Designing a nanobody against an IDEAL domain-containing protein

Our target is an IDEAL domain-containing protein from the Bacillaceae, possibly just one domain of it. Our binder is a 117-residue nanobody, numbered straight along its sequence.

The target: MDLIVSSENGIKVECLEYGYKKENLVSHSKTLQCGDVLTVSNKGKYVVGVGWFVLISVNKKIKDYMWTKELEEAIHSNKTMPIIDCMLDYFNVSFQLDRALESRNKQLFLSLSEKKTKLSFLYNRISGKLPVGL

The starting nanobody: QVQLQESGGGLVQAGGSLRLSCAASGSTSDIDIMGWYRQAPGKQRELVAVIGNTRALYADSVKGRFTISRDNAKNTVYLQMDSLRPEDTAVYYCNAIALGPSFKQYWGQGTQVTVSS

The site is mostly helical. Its middle is a hydrophobic stretch of the target, made of Ile83, Ile84, Met87, Leu88, Phe91 and Phe95, with Asp89 and Arg99 nearby and Ile126 and Ser127 on a flank. The nanobody covers it with all three CDR loops and some framework. Every structure and change in binding we discuss is a computer prediction, with no experiment behind it. Each variant is built on the best design so far, the current lead, and compared with it.

Variant 1. By the model's reckoning, R55S+L99P+P101M is a far weaker binder than the current lead, our starting design. In the lead, the binder's Arg55, in CDR2, lies against target Leu88 and forms a salt bridge with Asp89. In CDR3, Leu99 covers target Ile83, Ile84 and Met87, while Pro101 grazes target Lys60. The variant has no reliable docked position. Losing a charge pair and a hydrophobic contact could explain that, but we cannot divide the blame.

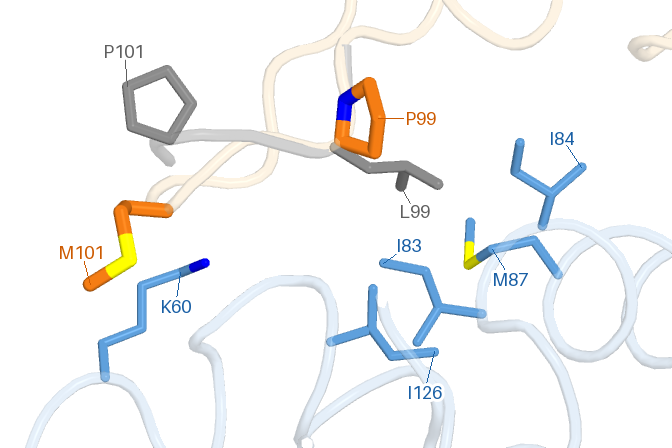
L99P and P101M, overlaid on the earlier design's pose near target Lys60, Ile83, Ile84 and Met87, with old side chains gray, new ones orange and target residues blue. Throughout, dashed lines are the polar contacts of just the one model drawn; some don't hold up in repeat predictions, and the text doesn't count them.

Variant 2. With F103Y in place, the binder is predicted to underperform the current lead. Its Phe103, in CDR3, rests on target Ile126 and Ser127, whereas the tyrosine version cannot be placed with confidence. The added hydroxyl may be hard to accommodate in this design, though we have no trustworthy contacts to check.

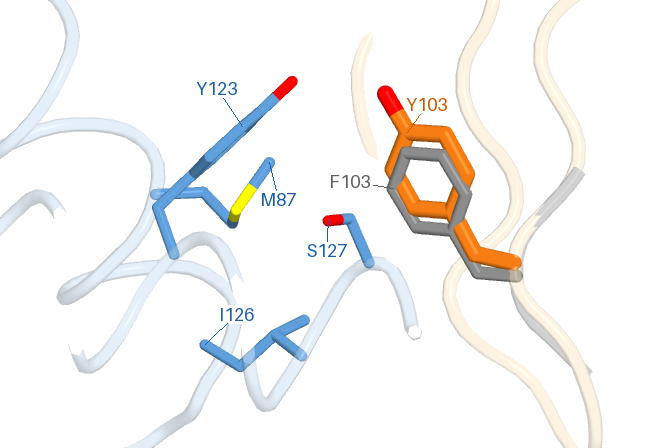
F103Y beside target Met87, Tyr123, Ile126 and Ser127.

Variant 3. Engineered into the current lead, P101Y tightens predicted binding. Where the binder's proline only brushed target Lys60, Tyr101 makes a backbone hydrogen bond to it, although binder Leu99 lets go of target Met87. Since the bond uses the backbone, the benefit may come from freeing CDR3 of proline's constraint more than from adding a ring. We carry P101Y forward.

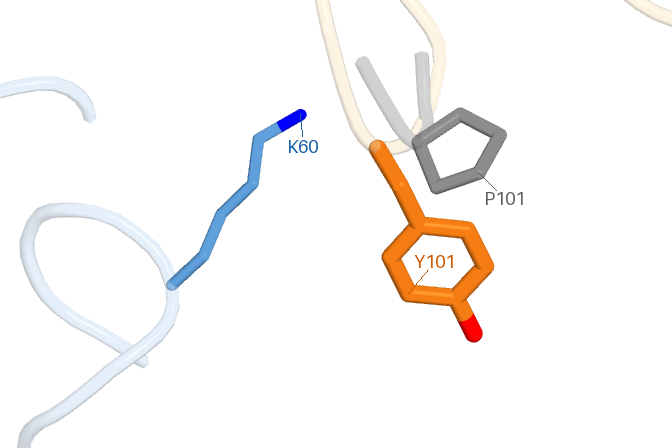
P101Y beside target Lys60.

Variant 4. Once A59P is introduced, the modelled interaction strengthens. Alanine and proline at this CDR2 position both sit against target Phe95, and binder Leu99 regains target Met87. Proline may stiffen the backbone while presenting a little more nonpolar surface to the aromatic ring. A59P joins the current lead.

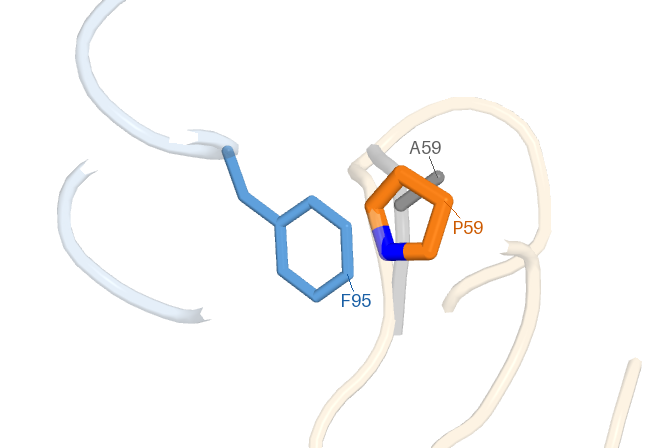
A59P beside target Phe95.

Variant 5. Put simply, F103Y is now expected to make the binder stick about as tightly as before. In this lead, binder Phe103 touches target Met87 and Ser127. Tyrosine keeps Ser127 and trades Met87 for a hydrogen bond to target Tyr123, apparently an even exchange. We keep the lead, but notice that the same edit fared worse in variant 2, so the surrounding sequence matters.

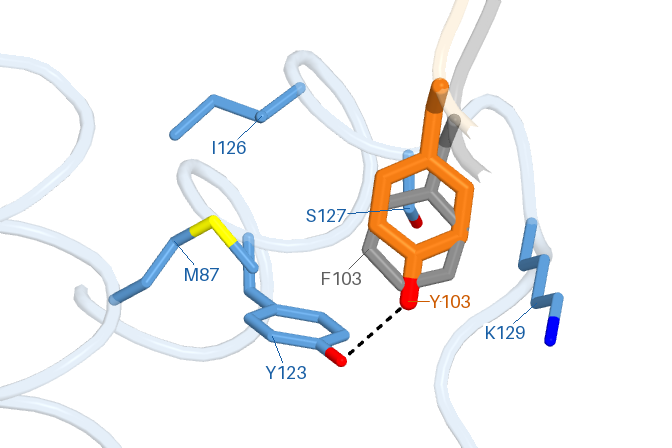
F103Y among target Met87, Tyr123, Ile126, Ser127 and Lys129.

Variant 6. The model rates R55S+F103W a much weaker binder than the current lead, and finds no convincing pose. Serine cannot reproduce the binder arginine's bridge to target Asp89, and tryptophan puts a larger ring where phenylalanine met target Met87 and Ser127. Either edit could be responsible.

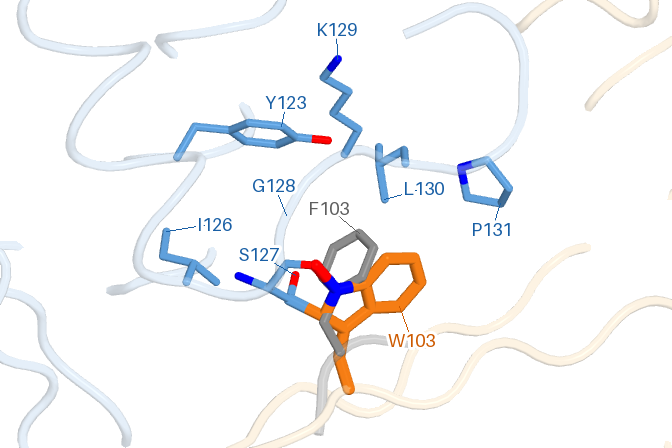
F103W near target Tyr123 and the stretch from Ile126 to Pro131.

Variant 7. With L57N in place, the binder appears in the model to fall far short of the current lead. Its Leu57, in CDR2, lies across target Leu88, Asn92 and Phe95. Asparagine keeps the last two contacts and forms a hydrogen bond to the backbone of Leu88. A new bond sounds attractive, but it probably cannot repay the cost of pulling an amide out of water onto a largely oily surface.

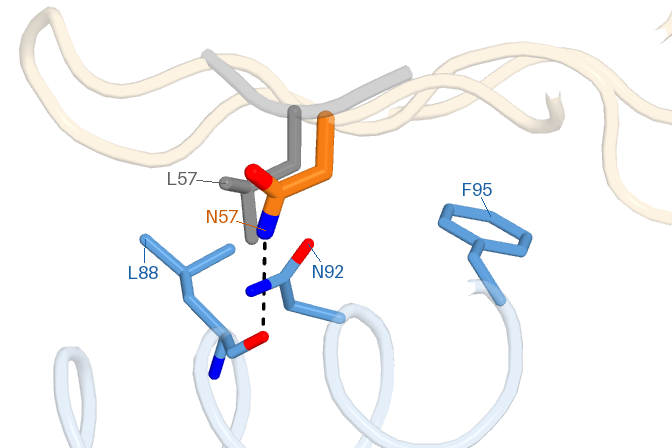
L57N against target Leu88, Asn92 and Phe95.

Variant 8. Built into the current lead, I51K+Y58W+L99V greatly loosens predicted binding. In the binder's CDR2, Ile51 and Tyr58 only skim target Leu88 and Phe95, respectively, and their replacements make no lasting contact. In CDR3, the shorter Val99 holds target Ile83 and Met87 but loses Ile84, while binder Ile97 picks up target Phe91. Thinner packing or a disturbed CDR2 might each contribute.

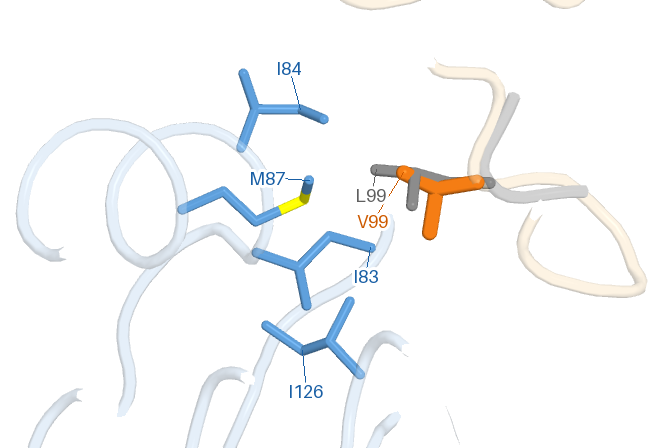
L99V near target Ile83, Ile84, Met87 and Ile126.

Variant 9. Once L57M is introduced, the computed interaction stays about the same, and so we keep the current lead. Methionine retains the leucine's contacts with target Asn92 and Phe95 and gives up Leu88, while binder Ile97 gains target Phe91. Set beside the asparagine result, this suggests that position 57 needs hydrophobic character more than one exact shape.

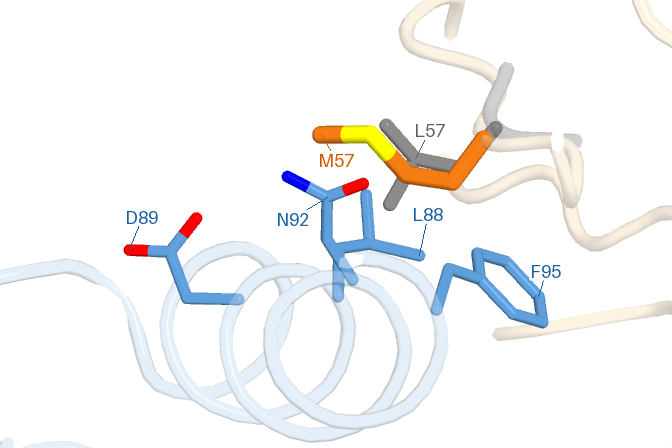
L57M near target Leu88, Asp89, Asn92 and Phe95.

Variant 10. In short, R55I+F103L is predicted to make the binder stick far less tightly, and its placement becomes uncertain. Isoleucine could in principle pack on target Leu88, as binder Arg55 does, but it has no charge for Asp89. Leucine, meanwhile, removes the ring that lay against target Met87 and Ser127. The two effects cannot be separated here.

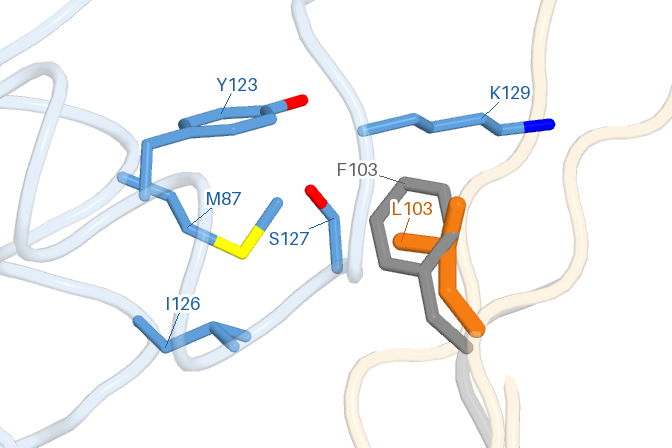
F103L, superimposed on the earlier design's pose, near target Met87, Tyr123, Ile126 and Ser127.

Variant 11. According to the model, Y58R is a far weaker binder than the current lead. Both the old tyrosine and the new arginine make only glancing contact with target Phe95, so the contacts do not explain the drop. Perhaps Tyr58 supports the binder's own structure between Leu57 and Pro59.

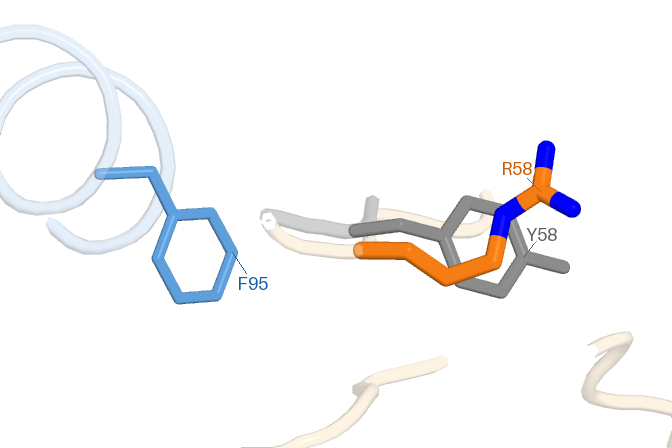
Y58R beside target Phe95.

Variant 12. With D32S+Y101F in place, the binder is expected to underperform the current lead. In CDR1, serine rests on target Ile84 just as aspartate did. In CDR3, Phe101 lacks the tyrosine's backbone hydrogen bond and merely grazes target Lys60. Phenylalanine has the same backbone, so that loss suggests a small shift of the loop, which either edit might cause.

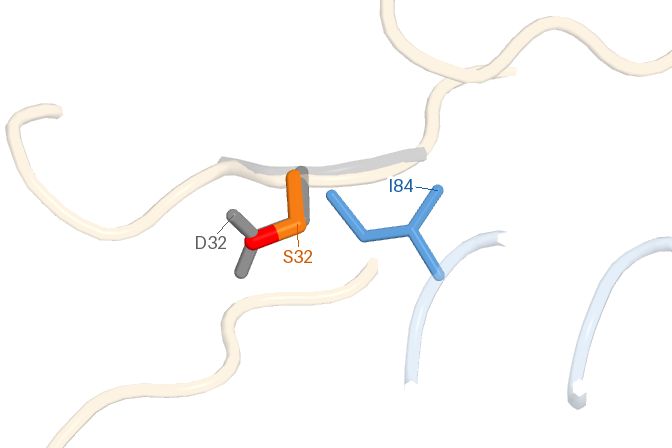
D32S beside target Ile84.

Variant 13. Added to the current lead, S102E+F103Y+Q105E tightens predicted binding. All three edits are in CDR3. Binder Gln105 had no steady partner, but Glu105 forms a salt bridge with target Lys129. The ring at 103 moves from target Met87 and Ser127 to Ser127 and Lys129. Ser102 brushed target Lys60, and Glu102 touches nothing consistently. Elsewhere, binder Ile97 exchanges target Met87 for Phe91, and Tyr101 loses its backbone bond. Engaging Lys129 with both a charge and a ring is a plausible source of the gain, though no edit can claim it alone. All three go forward.

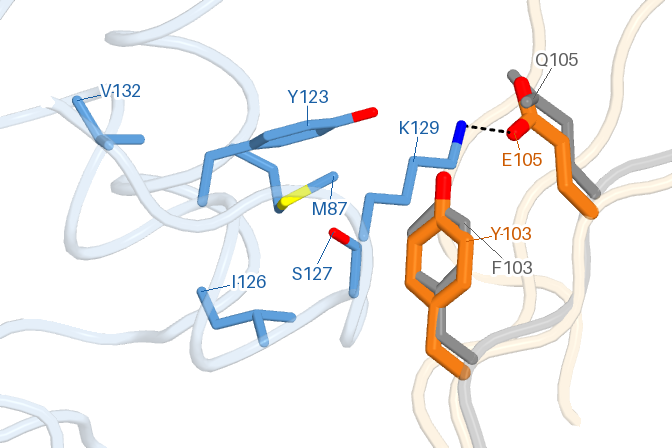
F103Y and Q105E near target Met87, Tyr123, Ile126, Ser127 and Lys129.

Variant 14. Once I33M+Y103L is introduced, the modelled interaction weakens sharply, leaving no dependable pose. The binder's Ile33, in CDR1, was seated on target Ile84, Met87 and Leu88, and Tyr103 on Ser127 and Lys129. A flexible methionine may fit the hydrophobic center less well, and leucine lacks tyrosine's flat face, but we cannot say which matters more.

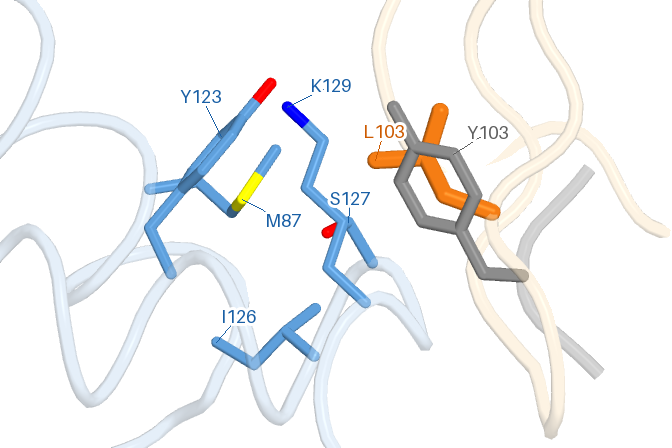
Y103L near target Met87, Tyr123, Ile126, Ser127 and Lys129.

Variant 15. Simply put, Y103S makes the binder stick less tightly in the prediction. Where tyrosine leaned on target Ser127 and Lys129, serine only skims Ile126, Ser127 and Gly128, and the pose shifts. Binder Tyr101 finds target Val37 and Asn59, but the binder loses its Glu105 bridge to Lys129, its Ile97 contact with Phe91 and a backbone hydrogen bond from Gly100 to Lys60. From this single edit we can infer that the ring helps hold CDR3 in position.

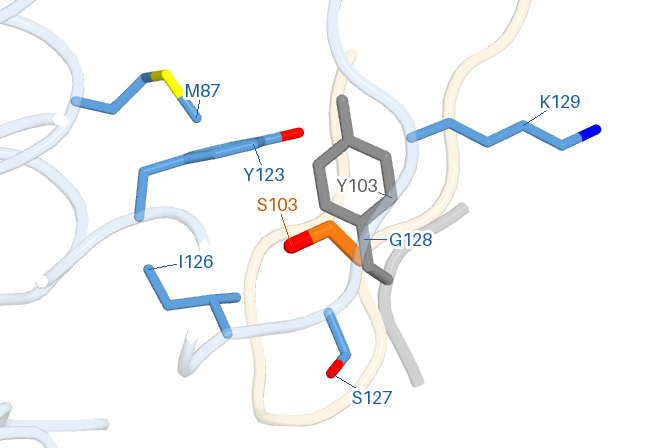
Y103S near target Ile126, Ser127, Gly128 and Lys129.

Variant 16. By the model's estimate, Y58W+Y103A is a much weaker binder than the current lead, with no credible docked arrangement. Alanine strips away the ring that met target Ser127 and Lys129, and tryptophan enlarges a binder residue that hardly reached target Phe95. Earlier single edits show that both positions are sensitive, so both may contribute.

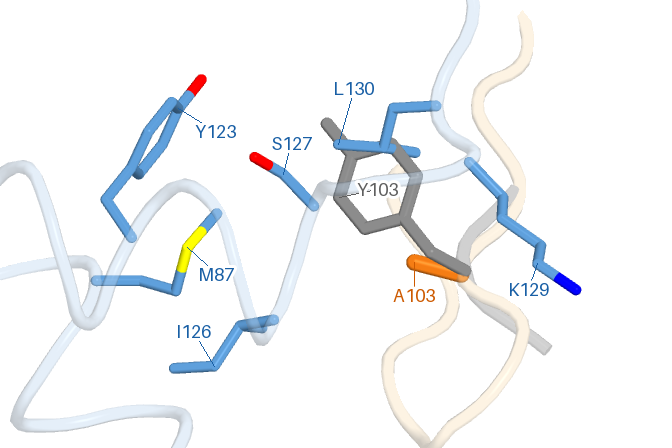
Y103A near target Tyr123, Ile126, Ser127 and Lys129.

Variant 17. With R55F in place, the binder is predicted to lag far behind the current lead, and it cannot be docked reliably. Here we see position 55 changed alone. Phenylalanine offers a nonpolar surface for target Leu88, but nothing to pair with Asp89. Serine and isoleucine lacked that charge too, which points to the salt bridge as an anchor.

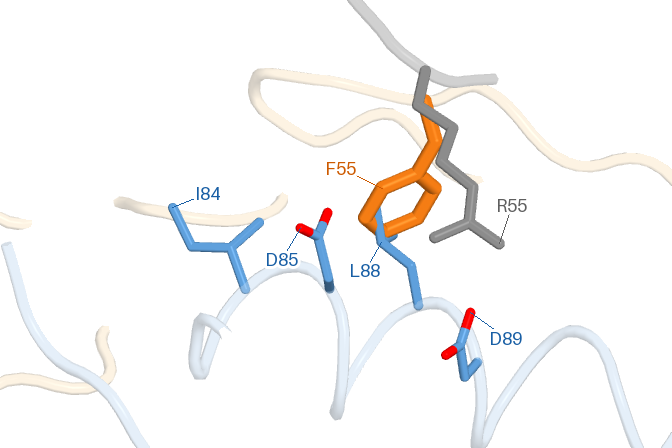
R55F, laid over the earlier design's pose, near target Ile84, Asp85, Leu88 and Asp89.

Variant 18. Engineered into the current lead, T54G+Y101G tightens computed binding. Binder position 54, in CDR2, has no steady target contact before or after, and position 101 only grazes target Lys60 either way. What changes is the neighboring binder Asn53, which now rests on target Ile84 and forms a hydrogen bond to Asp85. Glycine's backbone freedom may let the loops settle closer, although neither edit is tested alone. We keep both.

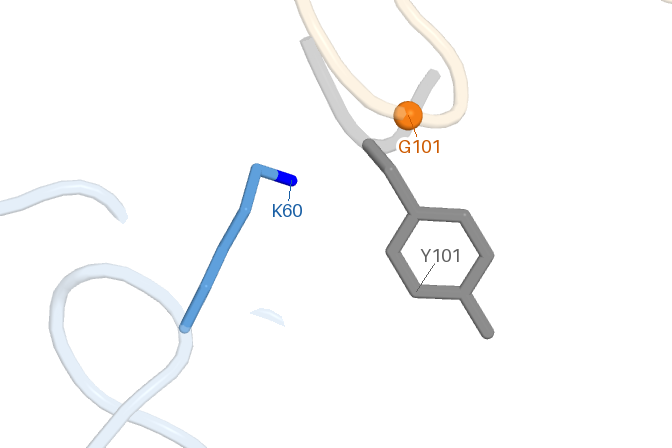
Y101G beside target Lys60.

That last variant is our best design overall. Relative to the start it carries T54G+A59P+P101G+S102E+F103Y+Q105E, and it is predicted to bind far better, with a confidently modelled interface.

The final nanobody: QVQLQESGGGLVQAGGSLRLSCAASGSTSDIDIMGWYRQAPGKQRELVAVIGNGRALYPDSVKGRFTISRDNAKNTVYLQMDSLRPEDTAVYYCNAIALGGEYKEYWGQGTQVTVSS

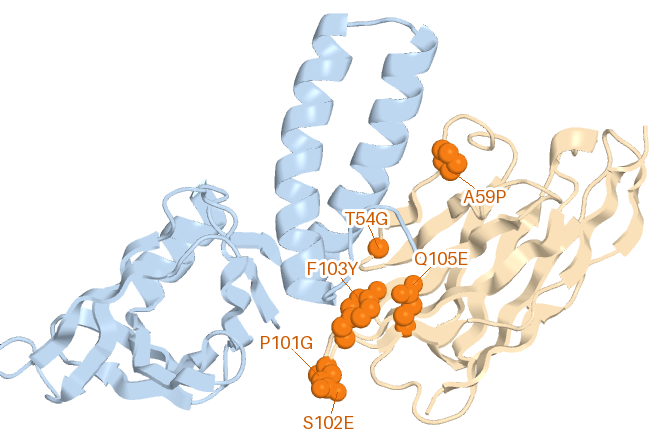
The whole final complex, with the target pale blue, the binder pale orange and side chains that differ from the start as orange spheres.

So what does this target want from a binder? The predictions favor nonpolar cover for its hydrophobic stretch. Binder Ile33 and Leu99 share the end around target Ile84 and Met87, while Leu47, Val50, Leu57, Pro59 and Ile97 cover Leu88, Phe91 and Phe95. Several of these were never tested alone, but position 57 accepts leucine or methionine, and position 59 prefers proline to alanine.

Around that center, the predictions favor complementary charges. Binder Arg55 has the strongest evidence, and in the final design it bridges to both target Asp85 and Asp89, with Asn53 helping at Asp85. Binder Glu105 pairs with target Lys129, and binder Asp60 with target Arg99, although binder Lys63 remains close to that same positive charge. Position 103 does best with phenylalanine or tyrosine against the flank around target Ser127, tyrosine working well alongside the two new glutamates. Glycines at 54 and 101 are favored as a pair, perhaps for the flexibility they bring.

What the predictions discourage is removing the positive charge at binder position 55, putting a polar amide at 57, or shrinking the ring at 103. They also favor leaving Tyr58 alone, a reminder that a residue can matter while making almost no contact with the target.